The surface this binder covers is a mostly helical patch where exposed methionines lie beside a run of acidic side chains. It belongs to an HTH HARE-type domain-containing protein from Planctomycetota, and the sequence shown may be a single domain of it.

Target: MPIIDSILAACREVLEMEGDPQSPYWLASQMMEMKMWRASEHDVRAALENDIELRGGQSLFVKIGDDEWALRSWTGS

Starting design, an 82-residue minibinder: SLDEFYSPEEKREALKALIELARERFGKEVGKLIFRFFAKHGYSAETLLEALRVVLSVPEGSSEEAKRKLKKLFARIIRAAQ

Computed backbone of the complex, before any changes:
């Protein structure tokens, strides 16, 4: 699995387990604590932003508020 | 031990299933409690099974009782690891 896809897969799993929007900092910290993948806050933010840029409405992720990220399925879609 | 029969991926899927069950029965706060504890302190097949037994022992909707029993279990798990 490409590194960016591994980061996004870890973000999805962590968000599914947390159940609420979270910052890239928190996501990076949690995926490292759970030994899922090692990525910096910068790498996680970049992966999420790139996914939105590349996929638009087809991305599994959506940015909410200032710096929080959620699963698109949580927003009624 | 029970733990040796499961891969890390299988245990993570079990954790996800446990969190989803707790969320359904008691709401997001209880689900987060379980997730945050196990993410921080680690988990085994045995400790996941103990948490599942607590979740199933509490009537659906009784979120405060579920939180109390889970925190008691978590304190016991931490003490046993010392």

Two binder helices and a loop face the patch, which includes target Met17 and Met34 along with Glu13, Glu16, Glu18 and Asp20. All structures and binding outcomes here are computational estimates, and none has been measured. Each variant is made from, and compared with, the best design so far, called the template.

Is the variant with E13A and K28R predicted to hold onto the target as well as the starting design?

Result: Yes, and even better, so it becomes the template. Binder Glu13, in the first helix, sits near the target's own Glu13, and alanine removes that pairing of like charges. In the second helix, Arg28 keeps the lysine's hydrogen bond to the target's Gly19 backbone and its salt bridge with Asp20. Binder Phe35 also gains contact with target Gln30. This variant alone cannot show which replacement matters.

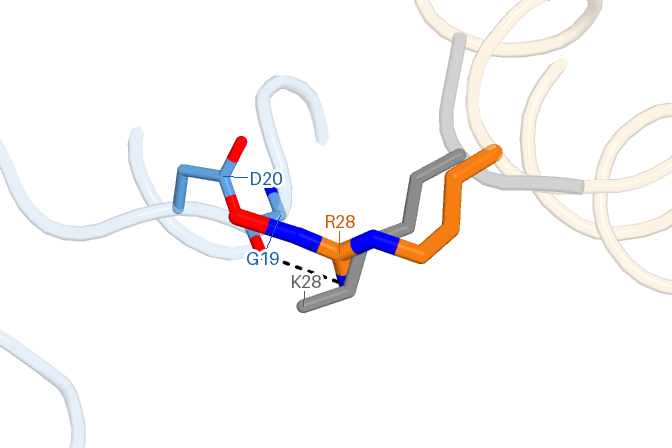
K28R beside target Gly19 and Asp20, with the old side chain gray, the new one orange and target residues blue. The close-ups each come from a single predicted structure, whose polar contacts are dashed; only those that persist from model to model count as bonds in the text.

What verdict would you give K40R for binding the target?

Result: Neutral; predicted binding is flat, and the template stays. At this second-helix position, lysine and arginine both only graze target Glu33. Binder Phe35 loses its contact with target Gln30 at no apparent cost.

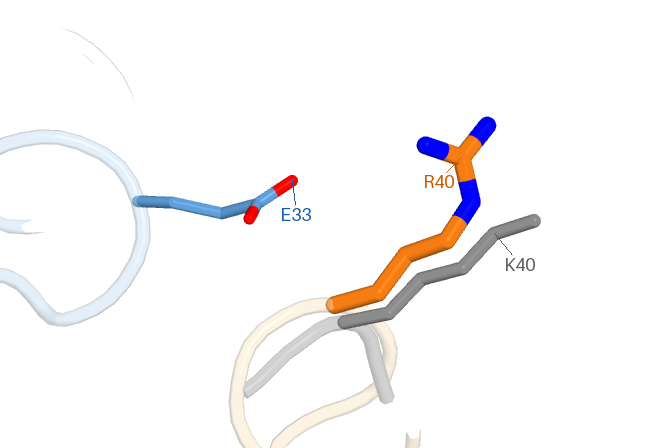
K40R beside target Glu33.

Is the A39N variant a weaker or stronger partner for the target?

Result: Far weaker, by prediction. Binder Ala39, in the second helix, rests against target Met34, whereas the asparagine variant cannot be placed reliably on the target. A larger, polar side chain probably fits poorly against the methionine.

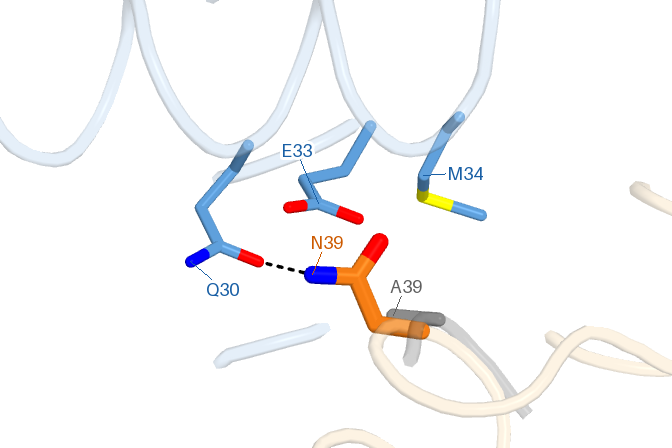
A39N with target Gln30, Glu33 and Met34.

Does the R28K variant still hold onto the target as well as before?

Result: Yes, about as well in the prediction, and the template keeps Arg28. Lysine retains the salt bridge with target Asp20 but drops the hydrogen bond to Gly19, and binder Leu15 loses touch with target Met17. Since this variant is the starting design with only E13A, the earlier gain probably comes from removing that glutamate.

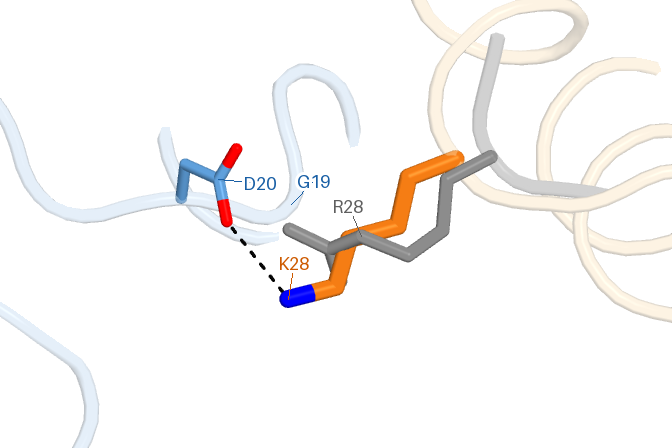
R28K beside target Gly19 and Asp20.

What verdict does K32Y earn for binding?

Result: Unfavourable; predicted binding falls sharply. Binder Lys32, in the second helix, forms a salt bridge with target Asp20. Tyrosine brings a bulky ring without the positive charge, which may be why no convincing complex emerges.

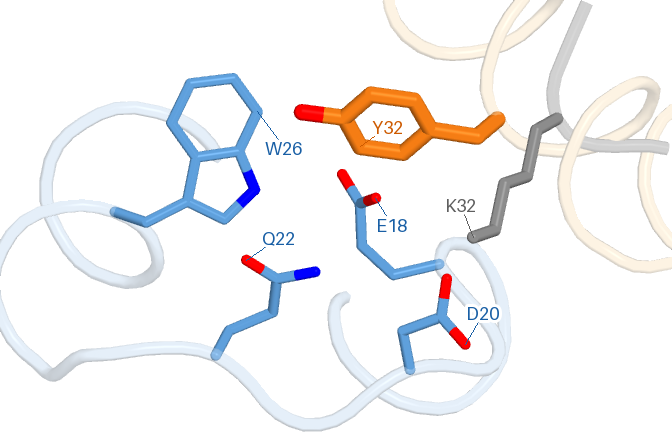
K32Y with target Glu18, Asp20, Gln22 and Trp26.

Does K16F make the binder a weaker or stronger partner?

Result: Much weaker, as modelled. From the first helix, Lys16 lies against target Glu16 and Met17 and pairs its charge with that glutamate. Phenylalanine could offer nonpolar contact but no salt bridge, and the variant's position on the target becomes uncertain.

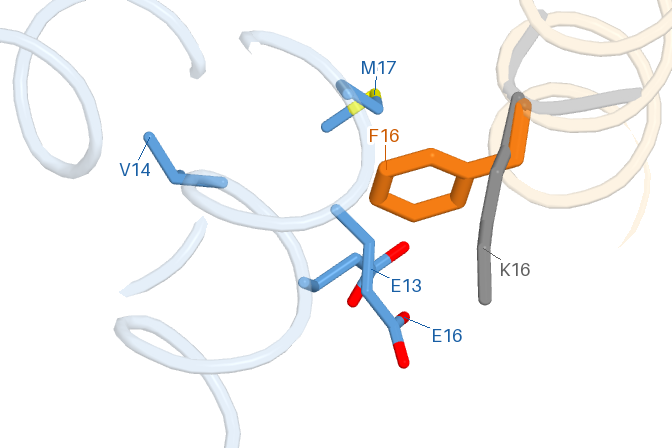
K16F, laid onto the earlier design's pose, with target Glu13, Val14, Glu16 and Met17.

With K32E, does the binder hold on as well as the template?

Result: No, it is predicted to hold on far less well. The replacement puts a negative charge where binder Lys32 pairs with target Asp20, and no dependable bound arrangement is found. Repulsion may contribute, but tyrosine fares badly too, which points to the lost positive charge as the shared cause.

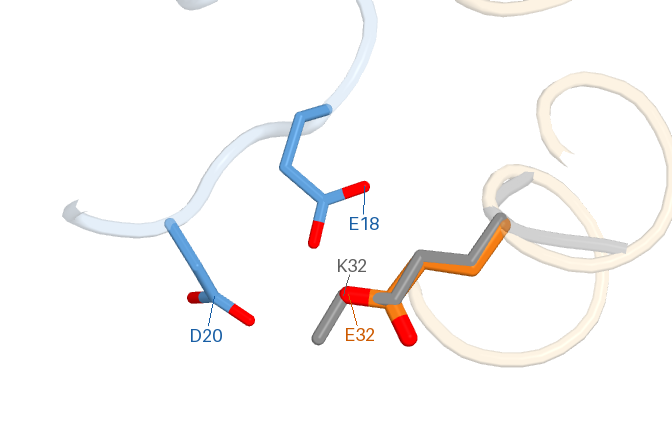
K32E, laid onto the earlier design's pose, with target Glu18 and Asp20.

How would you judge R12N for binding the target?

Result: Unfavourable; computed binding goes down a long way. Binder Arg12, in the first helix, makes a salt bridge with target Glu13 and leans on Met36. Short, neutral asparagine probably supplies neither the reach nor the charge, and the variant has no clear docking position.

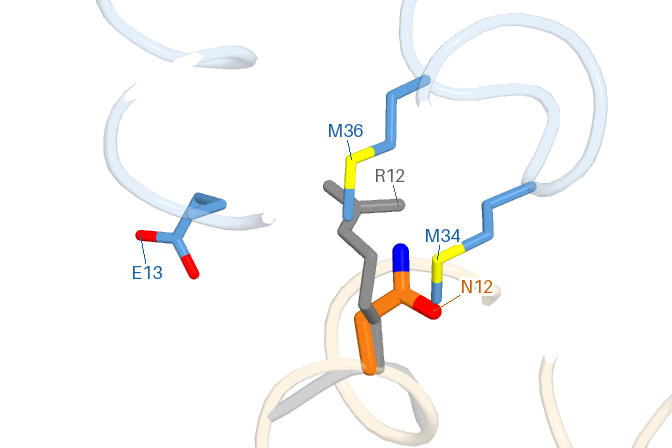
R12N with target Glu13, Met34 and Met36.

Is the L15M variant a weaker or stronger partner for the target?

Result: Weaker, the prediction suggests. Leucine and methionine at this first-helix position both meet target Met17, so the contacts do not explain the drop.

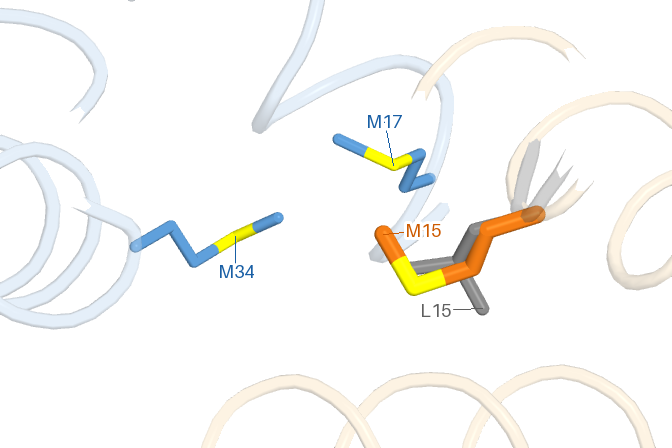
L15M with target Met17 and Met34.

Does the E20L variant still hold onto the target as well as before?

Result: Yes, and it is expected to do even better, so it becomes the template. Binder Glu20, in the first helix, has no lasting target contact, and leucine only brushes target Glu16. The gain may owe more to removing a negative charge near an acidic surface than to new packing.

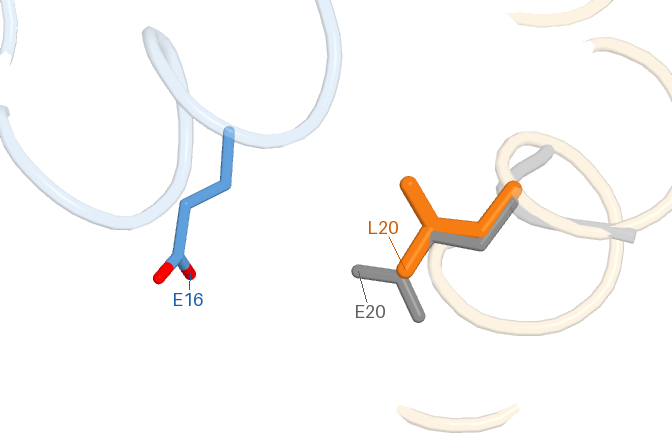
E20L beside target Glu16.

What verdict would you give R36H?

Result: Favourable; predicted binding goes up, and His36 joins the template. In the binder's second helix, arginine's salt bridge with target Glu18 gives way to a hydrogen bond from histidine to the same residue. The compact ring may fit better, although the contacts alone do not explain the advantage.

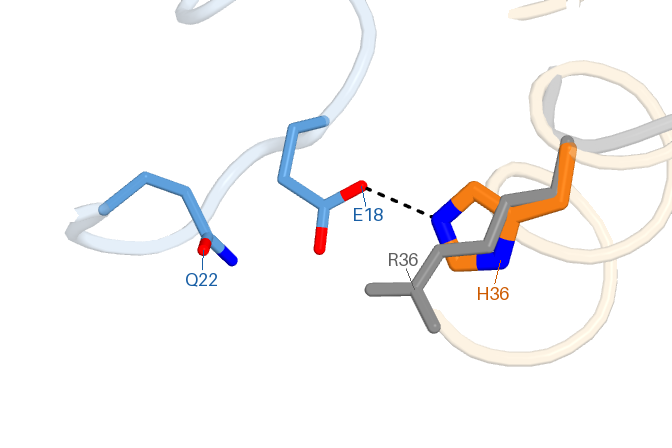
R36H with target Glu18 and Gln22.

Does R23W give the target a weaker or stronger partner?

Result: A far weaker one, by computation. Binder Arg23, in the first helix, donates hydrogen bonds to the backbone of target Glu16 and Met17, near the end of a target helix. Tryptophan's rigid ring probably cannot reproduce them, and the binder's placement becomes unreliable.

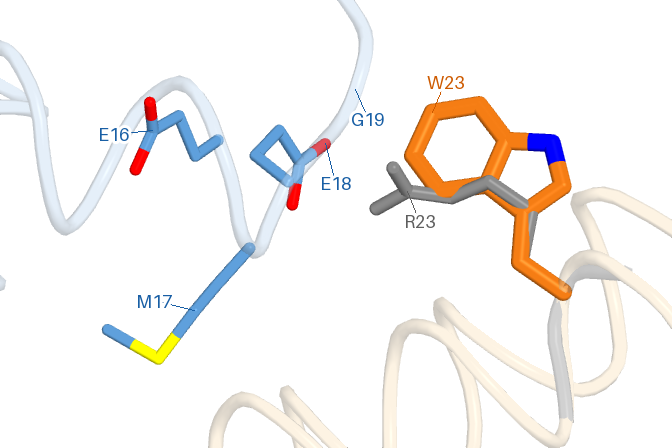
R23W, laid onto the earlier design's pose, with target Glu16, Met17, Glu18 and Gly19.

On the template that now carries Leu20 and His36, does R28K hold onto the target as well as before?

Result: Yes, and even better in the prediction, so Lys28 returns to the template. Both side chains bond to the target's Gly19 backbone and pair with Asp20, leaving the gain unexplained by contacts. The same replacement is neutral on the earlier template, so its effect may depend on the surrounding sequence.

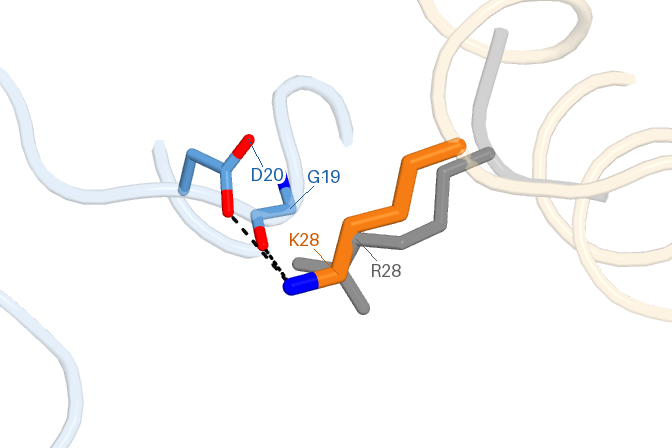
R28K with target Gly19 and Asp20.

What is the verdict on F35L for binding the target?

Result: Unfavourable; modelled binding drops steeply. Leucine in the second helix still touches target Met17, Glu18 and Met34, as phenylalanine does. Elsewhere, binder Arg12 loses a hydrogen bond to the backbone of target Pro2, and Tyr43, in the binder's loop, parts from target Met34. The larger aromatic ring may fill this space in a way that seats the whole binder.

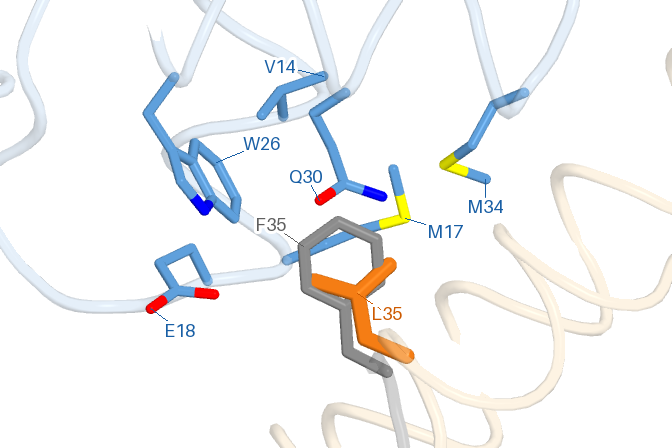
F35L with target Val14, Met17, Glu18, Trp26, Gln30 and Met34.

Is the R23V variant a weaker or stronger partner?

Result: Much weaker, it is predicted, with no trustworthy bound structure. Valine's side chain cannot make the hydrogen bonds that binder Arg23 gives to the target backbone at Glu16 and Met17. With small and large replacements both faring badly, those bonds seem more important than size alone.

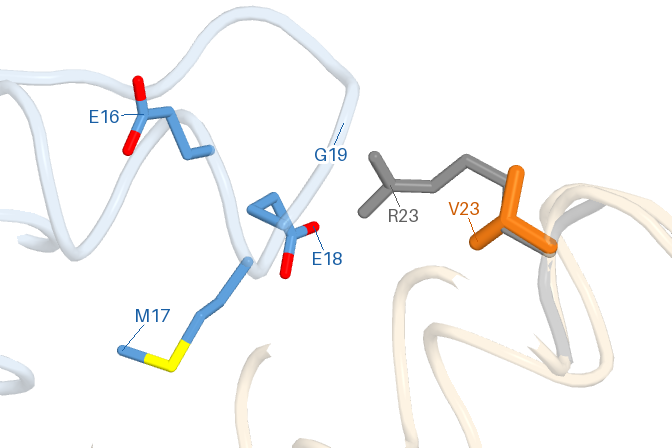
R23V, laid onto the earlier design's pose, with target Glu16, Met17, Glu18 and Gly19.

Does K40R, made on the present template, hold onto the target as well as before?

Result: Yes, about as well by prediction, and the template keeps Lys40. Either side chain again makes only glancing contact with target Glu33, consistent with a position at the rim of the interface.

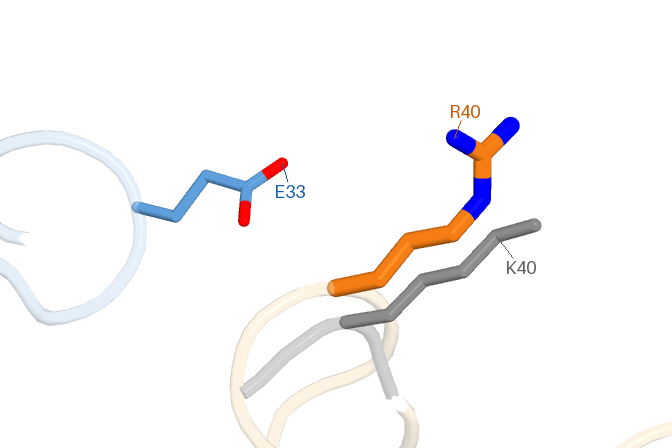
K40R with target Glu33.

What verdict would you give L15F for binding?

Result: Unfavourable; predicted binding goes down. In this template, binder Leu15 sits against target Met34. Phenylalanine reaches target Met17 as well, but binder Tyr43 loses its own contact with Met34, suggesting that the extra bulk disturbs nearby packing.

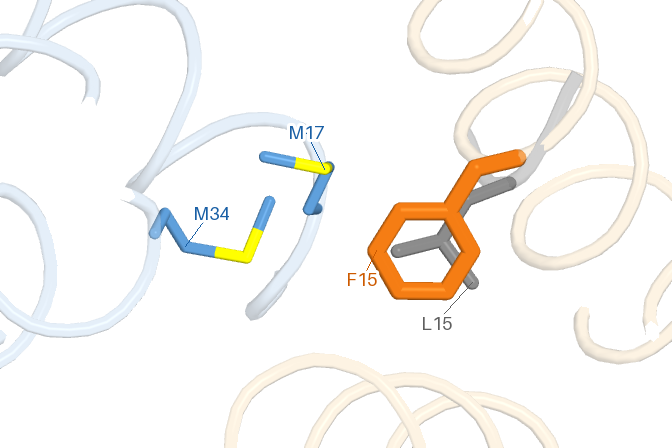
L15F with target Met17 and Met34.

Is the variant with K16N and R23K a weaker or stronger partner for the target?

Result: Far weaker, as computed, and its docking is uncertain. In the template, Lys16 forms salt bridges with target Glu13 and Glu16 and lies along Met17, while binder Arg23 bonds to the target backbone. Asparagine gives up the charge at position 16, and lysine at 23 keeps the charge but lacks arginine's forked hydrogen-bonding tip. Either replacement, or both, could be responsible.

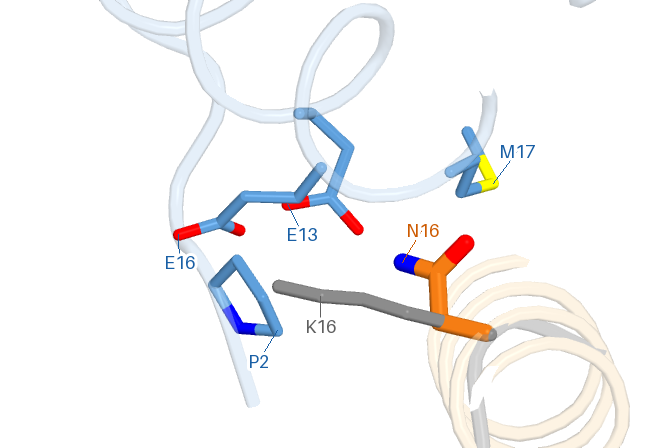
K16N, laid onto the earlier design's pose, with target Pro2, Glu13, Glu16 and Met17.

Does the L15A variant still hold onto the target as well as before?

Result: No, it is expected to hold on less well. Alanine gives up leucine's contact with target Met34, and binder Arg12 loses its hydrogen bond to the backbone of target Pro2. Taken with methionine and phenylalanine, this suggests that the position suits leucine's particular size and shape.

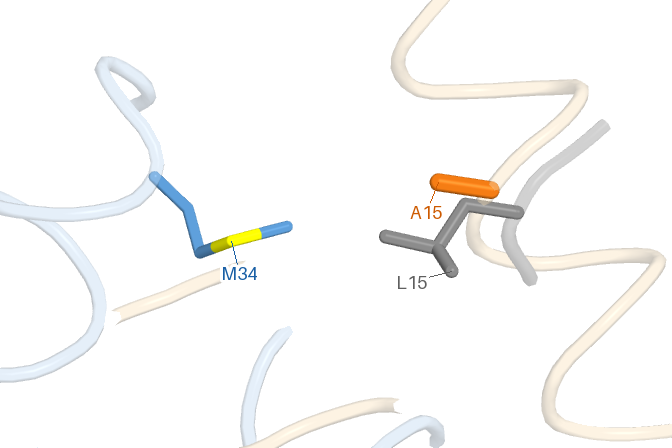
L15A beside target Met34.

The best design overall carries E13A, E20L and R36H, with position 28 back at its original lysine. It is predicted to bind far better than the starting design, and its interface is modelled with confidence.

Final design: SLDEFYSPEEKRAALKALILLARERFGKEVGKLIFHFFAKHGYSAETLLEALRVVLSVPEGSSEEAKRKLKKLFARIIRAAQ

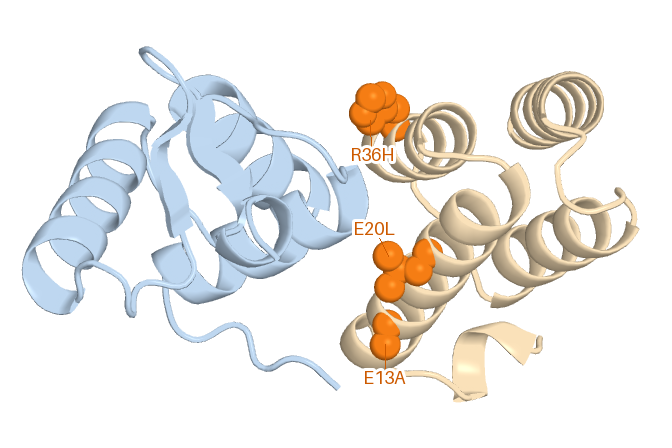
The whole final complex, with the target pale blue, the binder pale orange and the side chains that differ from the start as orange spheres.

What does this target want from a binder?

The predictions favour a closely fitted nonpolar centre over target Met17 and Met34, formed by binder Leu15, Ile19, Phe35, Ala39 and Tyr43. Among the side chains tried, they prefer leucine at 15, the aromatic ring at 35 and small alanine at 39. The case for Ile19 and Tyr43 rests on modelled contacts alone.

Around that centre, they favour long, positive side chains: binder Arg12 and Lys16 facing target Glu13 and Glu16, binder Lys32 facing target Glu18 and Asp20, and binder Arg23 reaching the target backbone at Glu16 and Met17. Lysine at binder position 28 does at least as well as arginine, histidine is preferred to arginine at 36, and either lysine or arginine serves at 40.

The predictions argue against glutamate at binder positions 13, 20 and 32, against giving up the positive side chains at 12, 16, 23 and 32, and against reshaping the nonpolar centre, even when a replacement touches the same target residues.